The target is a DUF551 domain-containing protein from an Acidobacteriota bacterium.

Target sequence: MDWTSIEDGLPNDGEESVVVGMKSDGSIVQLIGYRENGNWVMEDEAAAAGGVRVLRWTPLSVTRRAG

Starting nanobody, numbered sequentially along the chain: QVQLVESGGGLVQPGGSLRLSCAASGSISDISIVGWYRQAPGKQRELVAHIFGDGFTNYADSVKGRFTISRDNAKNTVYLQMNSLKPEDTAVYYCNERKMERTSSGNYQSDTSASWGQGTQVTVSS

The two are predicted to dock like this:
């Protein structure tokens, strides 16, 4: 899986991605999300509760349209 | 989870360097994340750095550019090279390993059952 660090780039707004991020307790999560107006939005709001600091991302599979 | 032992702490002057070691009792898995954390007296434990099984690293903003996390799979050891040390880096340093587990919703989360060792003391004082 070819990950992109958020320090190297961000996806276009609305493009669903697999994200790896860190919660405030230090735990690591892998979720589905997209960018909207400068923010990450996670599809699973319960898993993202308390906020997620995104570290890296990759677009969803080729069956989803390239942005 | 494997058992991890921290070592390499000590007393150093500001601007100095130390290398911490996190030695594992068994193989560190490709799906694992090994992290260094620190806790100063009266403060909460905080993340310093992570290294993922595929080599991806992440650092707290306060240490970025000064600290480097690395791993030696042959020795089952993760290192934290700390350069340009400051008094505010004074803390007990801990490492742990967490594995990514699939949740019931189909996402993944690192496990929450990490056990902590006794840590290694780092003291930076003029």
């Amino acid at each position: 899986m070819d990950w992109t660090s958020i320090e190297d780039g961000l996806p276009n707004d609305g493009e669903e991605s697999v994200v790896v991020g860190m919660k405030s307790d230090g735990s690591i999560v892998q979720l589905i999300g997209y960018r909207e107006n400068g923010n990450w939005v996670m599809e699973d709001e319960a898993a993202a509760a308390g906020g997620v600091r995104v570290l890296r991302w990759t677009p969803l599979s080729v069956t989803r349209r390239a942005g | 989870q494997v058992q991890l032992v921290e070592s390499g702490g000590g007393l150093v002057q500001p601007g100095g360097s130390l290398r911490l070691s996190c030695a594992a009792s068994g193989s560190i898995s490709d799906i694992s994340i090994v992290g260094w954390y620190r806790q100063a007296p009266g403060k909460q434990r905080e993340l310093v750095a992570h290294i993922f099984g595929d080599g991806f690293t992440n650092y707290a903003d306060s240490v970025k550019g000064r600290f480097t996390i690395s791993r030696d799979n042959a020795k089952n050891t993760v290192y934290l090279q700390m350069n340009s040390l400051k008094p505010e880096d004074t803390a007990v340093y801990y490492c742990n390993e967490r594995k990514m587990e699939r949740t019931s919703s189909g996402n993944y989360q690192s496990d929450t059952s990490a056990s902590w060792g006794q840590g290694t003391q780092v003291t930076v004082s003029s």

All structures and effects described here come from calculation, and none has been measured in an experiment.

What do S105→V and G106→N do in the binder's CDR3 loop? In the starting design, S105 hydrogen-bonds to target D44, while G106 has no steady partner. Predicted affinity rises, and this variant becomes the best design so far. V105 gives up the hydrogen bond, but N106 now rests against target I32, and binder K64 moves near the like-charged target R53. The new packing may outweigh these costs, though neither mutation is tested alone.

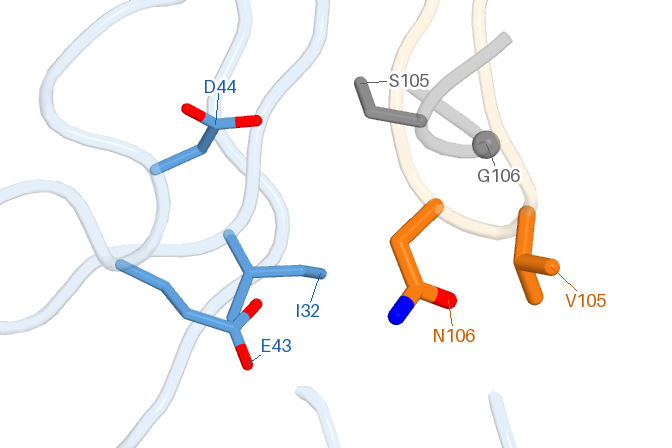
Binder S105→V and G106→N are shown near target I32, E43 and D44, with old side chains in gray, new ones in orange and target residues in blue. In every panel, a dashed line is a polar contact in that particular model; the description keeps to bonds found in a majority of the models.

How does CDR2 respond to D54→E with N58→W? Binder D54 forms a salt bridge with target R56, and N58 lies against target L55. Predicted affinity falls sharply, and both mutations are dropped. The calculation finds no reliable arrangement of the two proteins. Glutamate keeps the charge but carries it farther out, and tryptophan needs much more room than asparagine, so either could upset the fit.

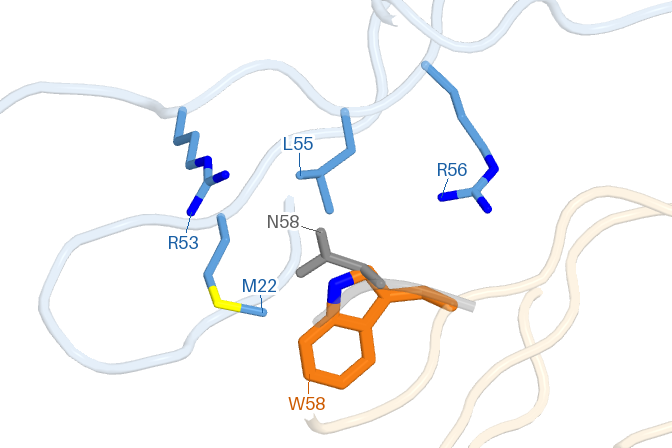
Binder N58→W is shown with target M22, R53, L55 and R56.

What about D54→A alone, which removes the binder carboxylate that pairs with target R56? The calculation strongly disfavors it, so D54 stays. No dependable complex emerges to inspect, but the effect of this single mutation suggests that the salt bridge helps anchor CDR2.

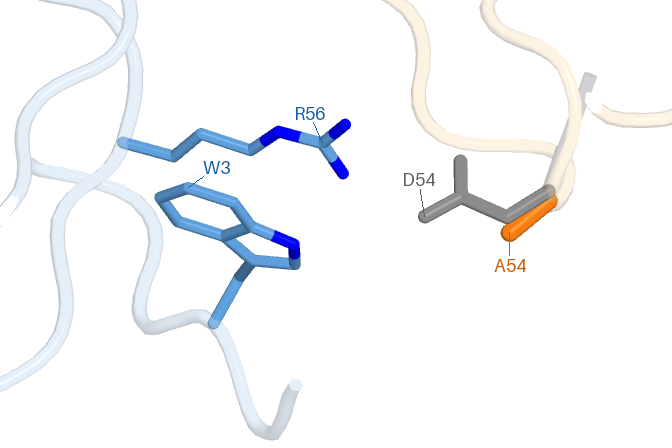
Binder D54→A is overlaid on the earlier design's pose beside target W3 and R56.

What follows from pairing F52→Q in CDR2 with S110→N in CDR3? Binder F52 contacts target V20 and I28. S110 also sits against I28 and hydrogen-bonds to its backbone through both main chain and side chain. The result is a large fall in predicted affinity, with no trustworthy placement of the binder. Glutamine is probably a poor substitute for an aromatic ring on a nonpolar patch, and asparagine may not reproduce serine's short hydrogen-bonding reach. Their effects cannot be separated here.

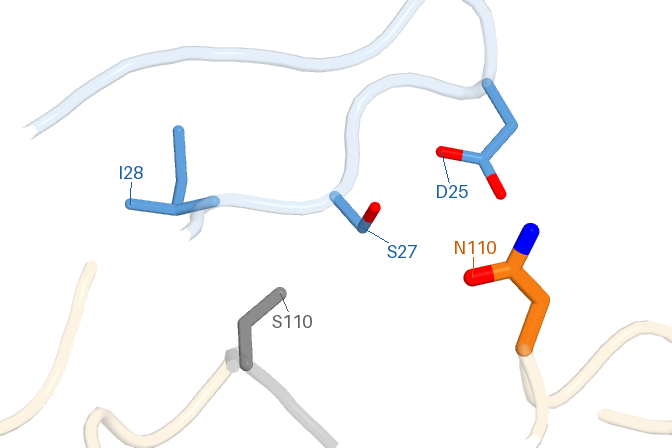
Binder S110→N is superimposed on the earlier design's pose near target D25, S27 and I28.

How do R98→P and S110→L fare together? Binder R98 has no lasting contact with the target, whereas S110 bonds to the backbone of target I28. This variant is heavily disfavored by the calculation, and its binding geometry is uncertain. Leucine is bulkier than serine and has no hydroxyl to offer. Proline could do separate harm by restricting the backbone at the base of CDR3.

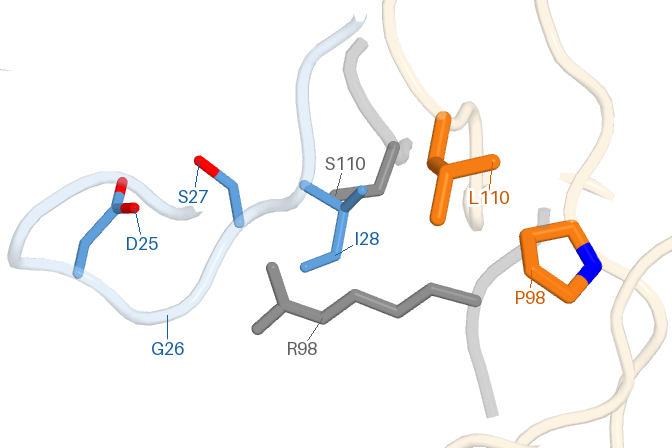
Binder R98→P and S110→L appear with target D25, G26, S27 and I28.

What is the effect of Y59→F with N107→Q? Binder Y59 only grazes target R53, while N107 leans on target L31 and hydrogen-bonds to D44. Predicted affinity falls, and the pair is set aside. F59 makes no steady contact, and Q107 keeps the interactions of asparagine while also packing against D44. The contacts do not readily explain the loss.

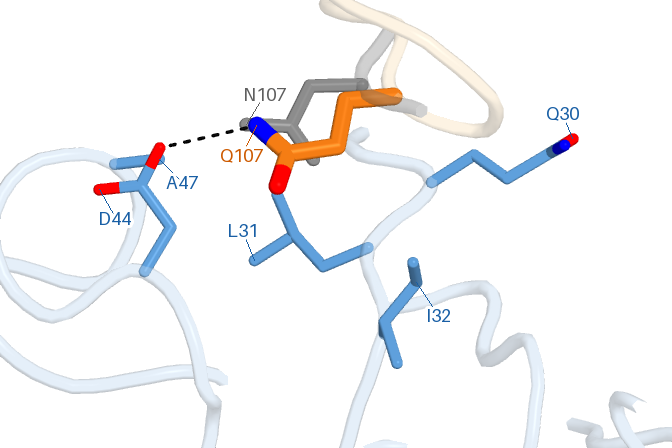
Binder N107→Q is shown among target Q30, L31, I32, D44 and A47.

What happens when CDR3 takes N106→M, Q109→Y and S110→Q at once? The existing residues meet target I32, V29 and I28, respectively, all along one strand. Predicted affinity drops steeply, and the binder cannot be positioned with confidence. Replacing S110 is a plausible cause, since glutamine places its polar group much farther from the backbone, but the other mutations may contribute.

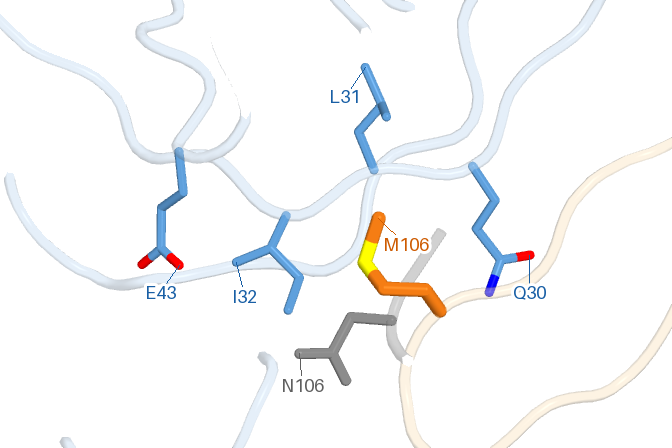
Binder N106→M is drawn beside target Q30, L31, I32 and E43.

What does S110→R do by itself, at the binder position that bonds to the backbone of target I28? It is strongly disfavored by the calculation, which yields no convincing complex. This time the loss belongs to position 110 alone. Where two backbones run close enough to hydrogen-bond, a small hydroxyl can reinforce the pairing, and a long, charged arginine probably cannot take over that role.

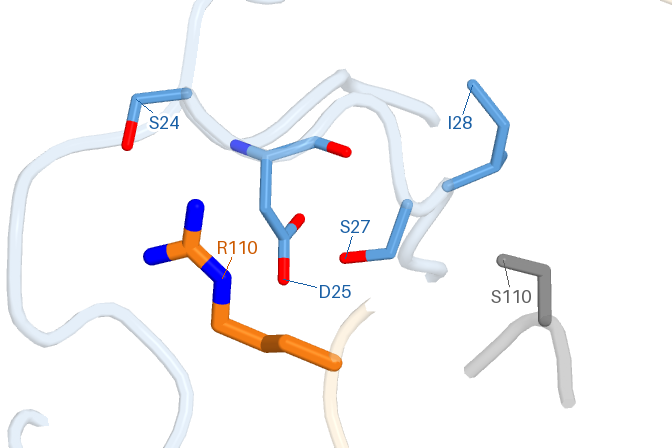
Binder S110→R is laid over the earlier design's pose with target S24, D25, S27 and I28.

Where does the combination of D54→E, N58→L and N107→D lead? Binder D54 pairs with target R56, N58 touches target L55, and N107 contacts target L31 and D44. Predicted affinity falls far below that of the best design so far, leaving no reliable structure to examine. An aspartate at 107 could be repelled by target D44. D54→E has also appeared in an earlier disfavored variant, though neither case isolates it.

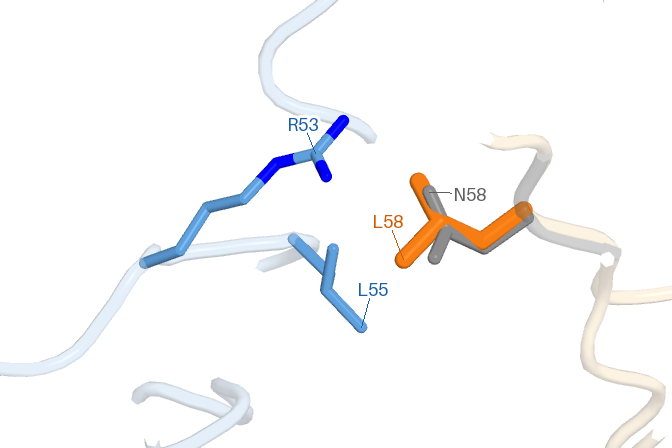
Binder N58→L is placed on the earlier design's pose next to target R53 and L55.

How does H50→Y change things in CDR2, where the binder's histidine rests on target I28? The calculation disfavors it, and H50 is retained. Y50 contacts target L55 instead, and the binder shifts. Binder F56 loses its own contact with L55, and binder D61 loses its salt bridge to target R53. The larger ring seems to displace its neighbors, at a cost that moving binder K64 away from R53 does not repay.

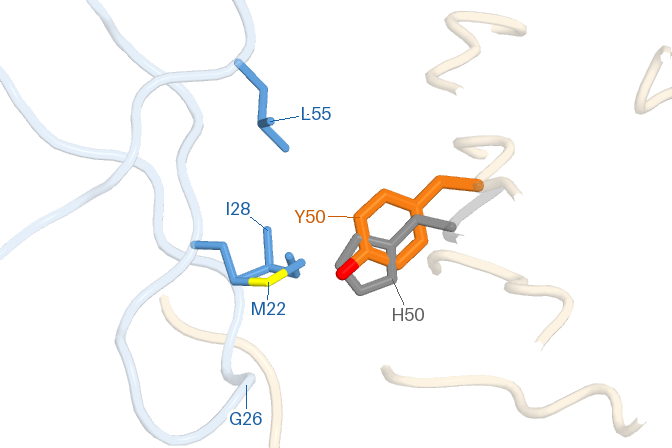
Binder H50→Y is shown with target M22, G26, I28 and L55.

What comes of R98→M, at a CDR3 position with no steady target contact? Predicted affinity rises, and M98 joins V105 and N106 in the best design so far. The methionine only brushes target G26 and I28, so new packing explains little. The benefit may come from removing a bulky, charged group beside the nonpolar surface around I28, or from an effect on the loop's shape.

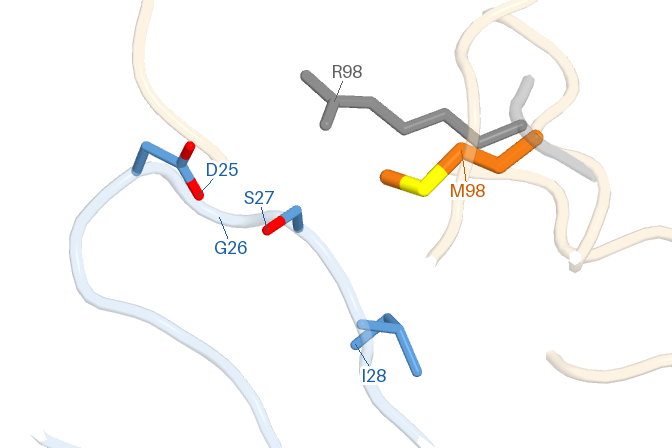
Binder R98→M appears beside target D25, G26, S27 and I28.

With M98 in place, how does S110→R fare? The binder's serine still packs against target I28 and bonds to its backbone. Predicted affinity falls a long way, and the serine stays. In this model R110 lies against target S27 instead of I28. Binder M100 loses target V29, and binder N107 loses target L31 and D44, which suggests that S110 helps hold a whole stretch of CDR3 in position.

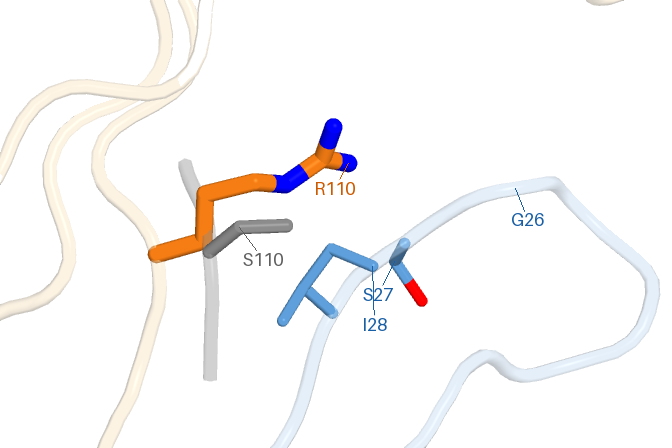
Binder S110→R is drawn with target G26, S27 and I28.

What do D54→N and Y108→D do together? Binder D54 supplies the charge opposite target R56, while Y108 lies against target Q30 and pairs with it backbone to backbone. The calculation disfavors this variant by a wide margin and cannot settle on a binding mode. Asparagine has about the size of aspartate but cannot form a salt bridge, and aspartate at 108 lacks tyrosine's broad ring. Either loss could matter.

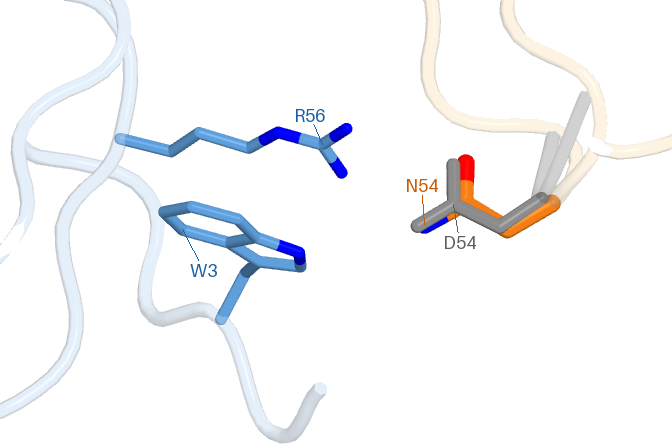
Binder D54→N is overlaid on the earlier design's pose near target W3 and R56.

How does the binder respond to I33→F in CDR1 plus M100→T and N107→S in CDR3? I33 touches target I28, M100 spans target I28 and V29, and N107 meets target L31 and D44. A large drop in predicted affinity follows, and the modelled complex is too uncertain to interpret. Phenylalanine may crowd I28, while the shorter threonine and serine may fail to reach their partners.

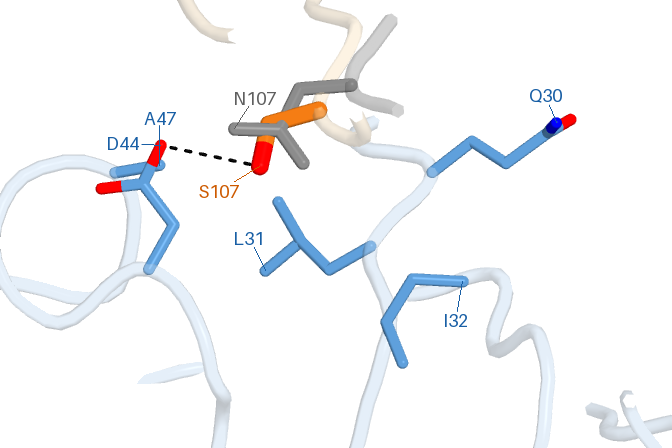
Binder N107→S is shown among target Q30, L31, I32, D44 and A47.

What results from N106→G, Q109→Y and A114→G? Binder N106 contacts target I32, Q109 hydrogen-bonds to target S27 and rests on V29, and A114 has no regular partner. The set is strongly disfavored by the calculation. Neither glycine holds a target contact, and Y109 lies on I28 instead. Binder H50 gains a hydrogen bond to the backbone of target G26 and M98 settles on I28, but binder M100 loses I28 and V29, and N107 loses L31. The loop appears to rearrange, perhaps through the bulk of tyrosine or the flexibility of the glycines.

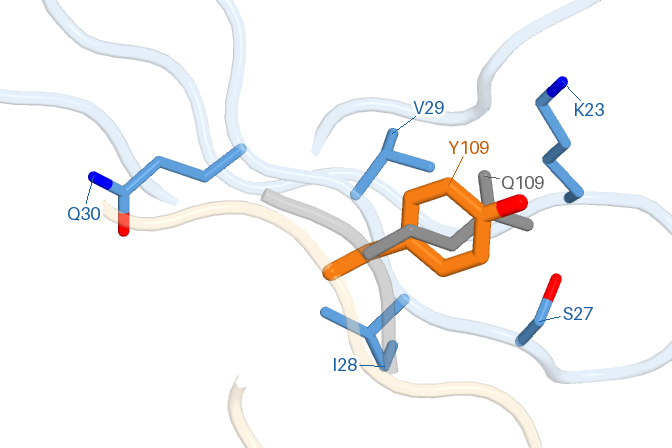
Binder Q109→Y appears with target K23, S27, I28, V29 and Q30.

What about M98→V, V105→D and Q109→E? Binder M98 lightly touches target G26 and I28, V105 has no steady partner, and Q109 contacts target S27 and V29. The calculation favors this variant, making it the best design so far. E109 still lies against V29 but lacks the hydrogen bond to S27, and neither V98 nor D105 holds a target contact. Binder I33 and F52 also lose touch with target I28, so the contacts do not account for the gain. Added negative charge might suit the nearby target K23, but no salt bridge appears and no single mutation can be credited.

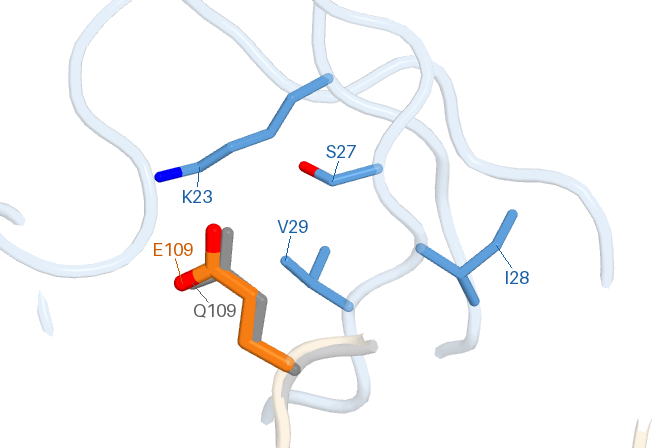
Binder Q109→E is drawn near target K23, S27, I28 and V29.

What does Y108→N do, given that the binder's tyrosine both packs against target Q30 and shares a backbone hydrogen bond with it? Predicted affinity falls sharply, so Y108 is kept. N108 preserves the backbone bond but loses the packing. Backbone pairing alone therefore seems insufficient here, and the ring probably contributes by covering the Q30 side chain.

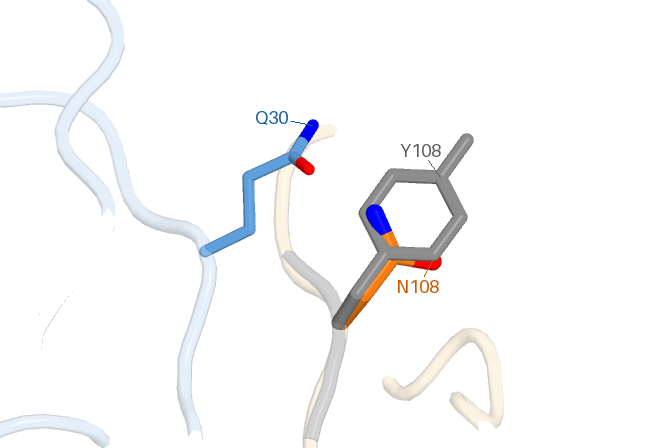
Binder Y108→N is shown beside target Q30.

The best design overall carries R98→V, S105→D, G106→N and Q109→E. Its predicted affinity is far above that of the starting nanobody, and its interface is modelled with confidence.

Final sequence: QVQLVESGGGLVQPGGSLRLSCAASGSISDISIVGWYRQAPGKQRELVAHIFGDGFTNYADSVKGRFTISRDNAKNTVYLQMNSLKPEDTAVYYCNEVKMERTSDNNYESDTSASWGQGTQVTVSS

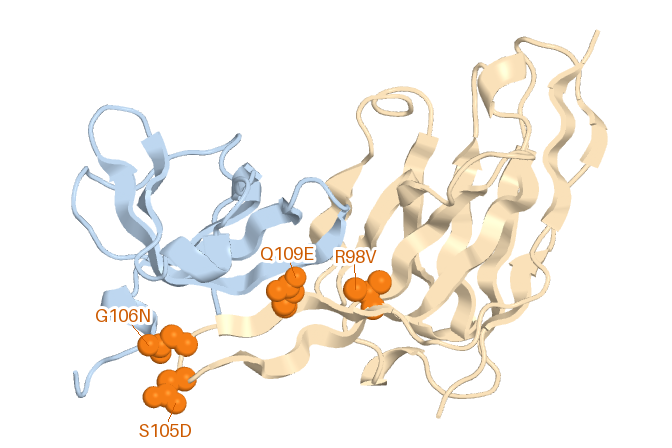
The whole final complex is shown with the target in pale blue, the binder in pale orange and the side chains that differ from the start as orange spheres.

Against this target, the predictions favor a CDR3 that runs along the target strand from I28 to I32, with binder S110 and Y108 pairing with the backbones of target I28 and Q30. Single mutations support the small hydroxyl side chain at 110 and the aromatic ring at 108. Around them, binder M100 covers target I28 and V29, E109 rests on V29, N106 reaches I32, and the short amide of N107 links L31 and D44. The evidence for these surrounding positions is weaker because they change only in combination.

On the CDR2 side, the calculation favors aspartate at binder 54 opposite target R56, and histidine over tyrosine at 50. The binder's aromatic F52 and F56, together with L47 and N58, cover the nonpolar target residues V20, M22 and L55. Framework residues D61 and K64 add salt bridges to target R53 and E7, although neither is tested by mutation.

The predicted gains come from variants that mostly alter the margins of the interface, with methionine or valine replacing arginine at binder 98, asparagine at 106, and acidic residues at 105 and 109. The predictions argue most clearly against enlarging S110, removing the ring at 108, taking the carboxylate from 54 or placing tyrosine at 50. They also suggest caution with bulky residues at 58 and 109, glutamate at 54 and any replacement of N107, all of which occur only in disfavored combinations.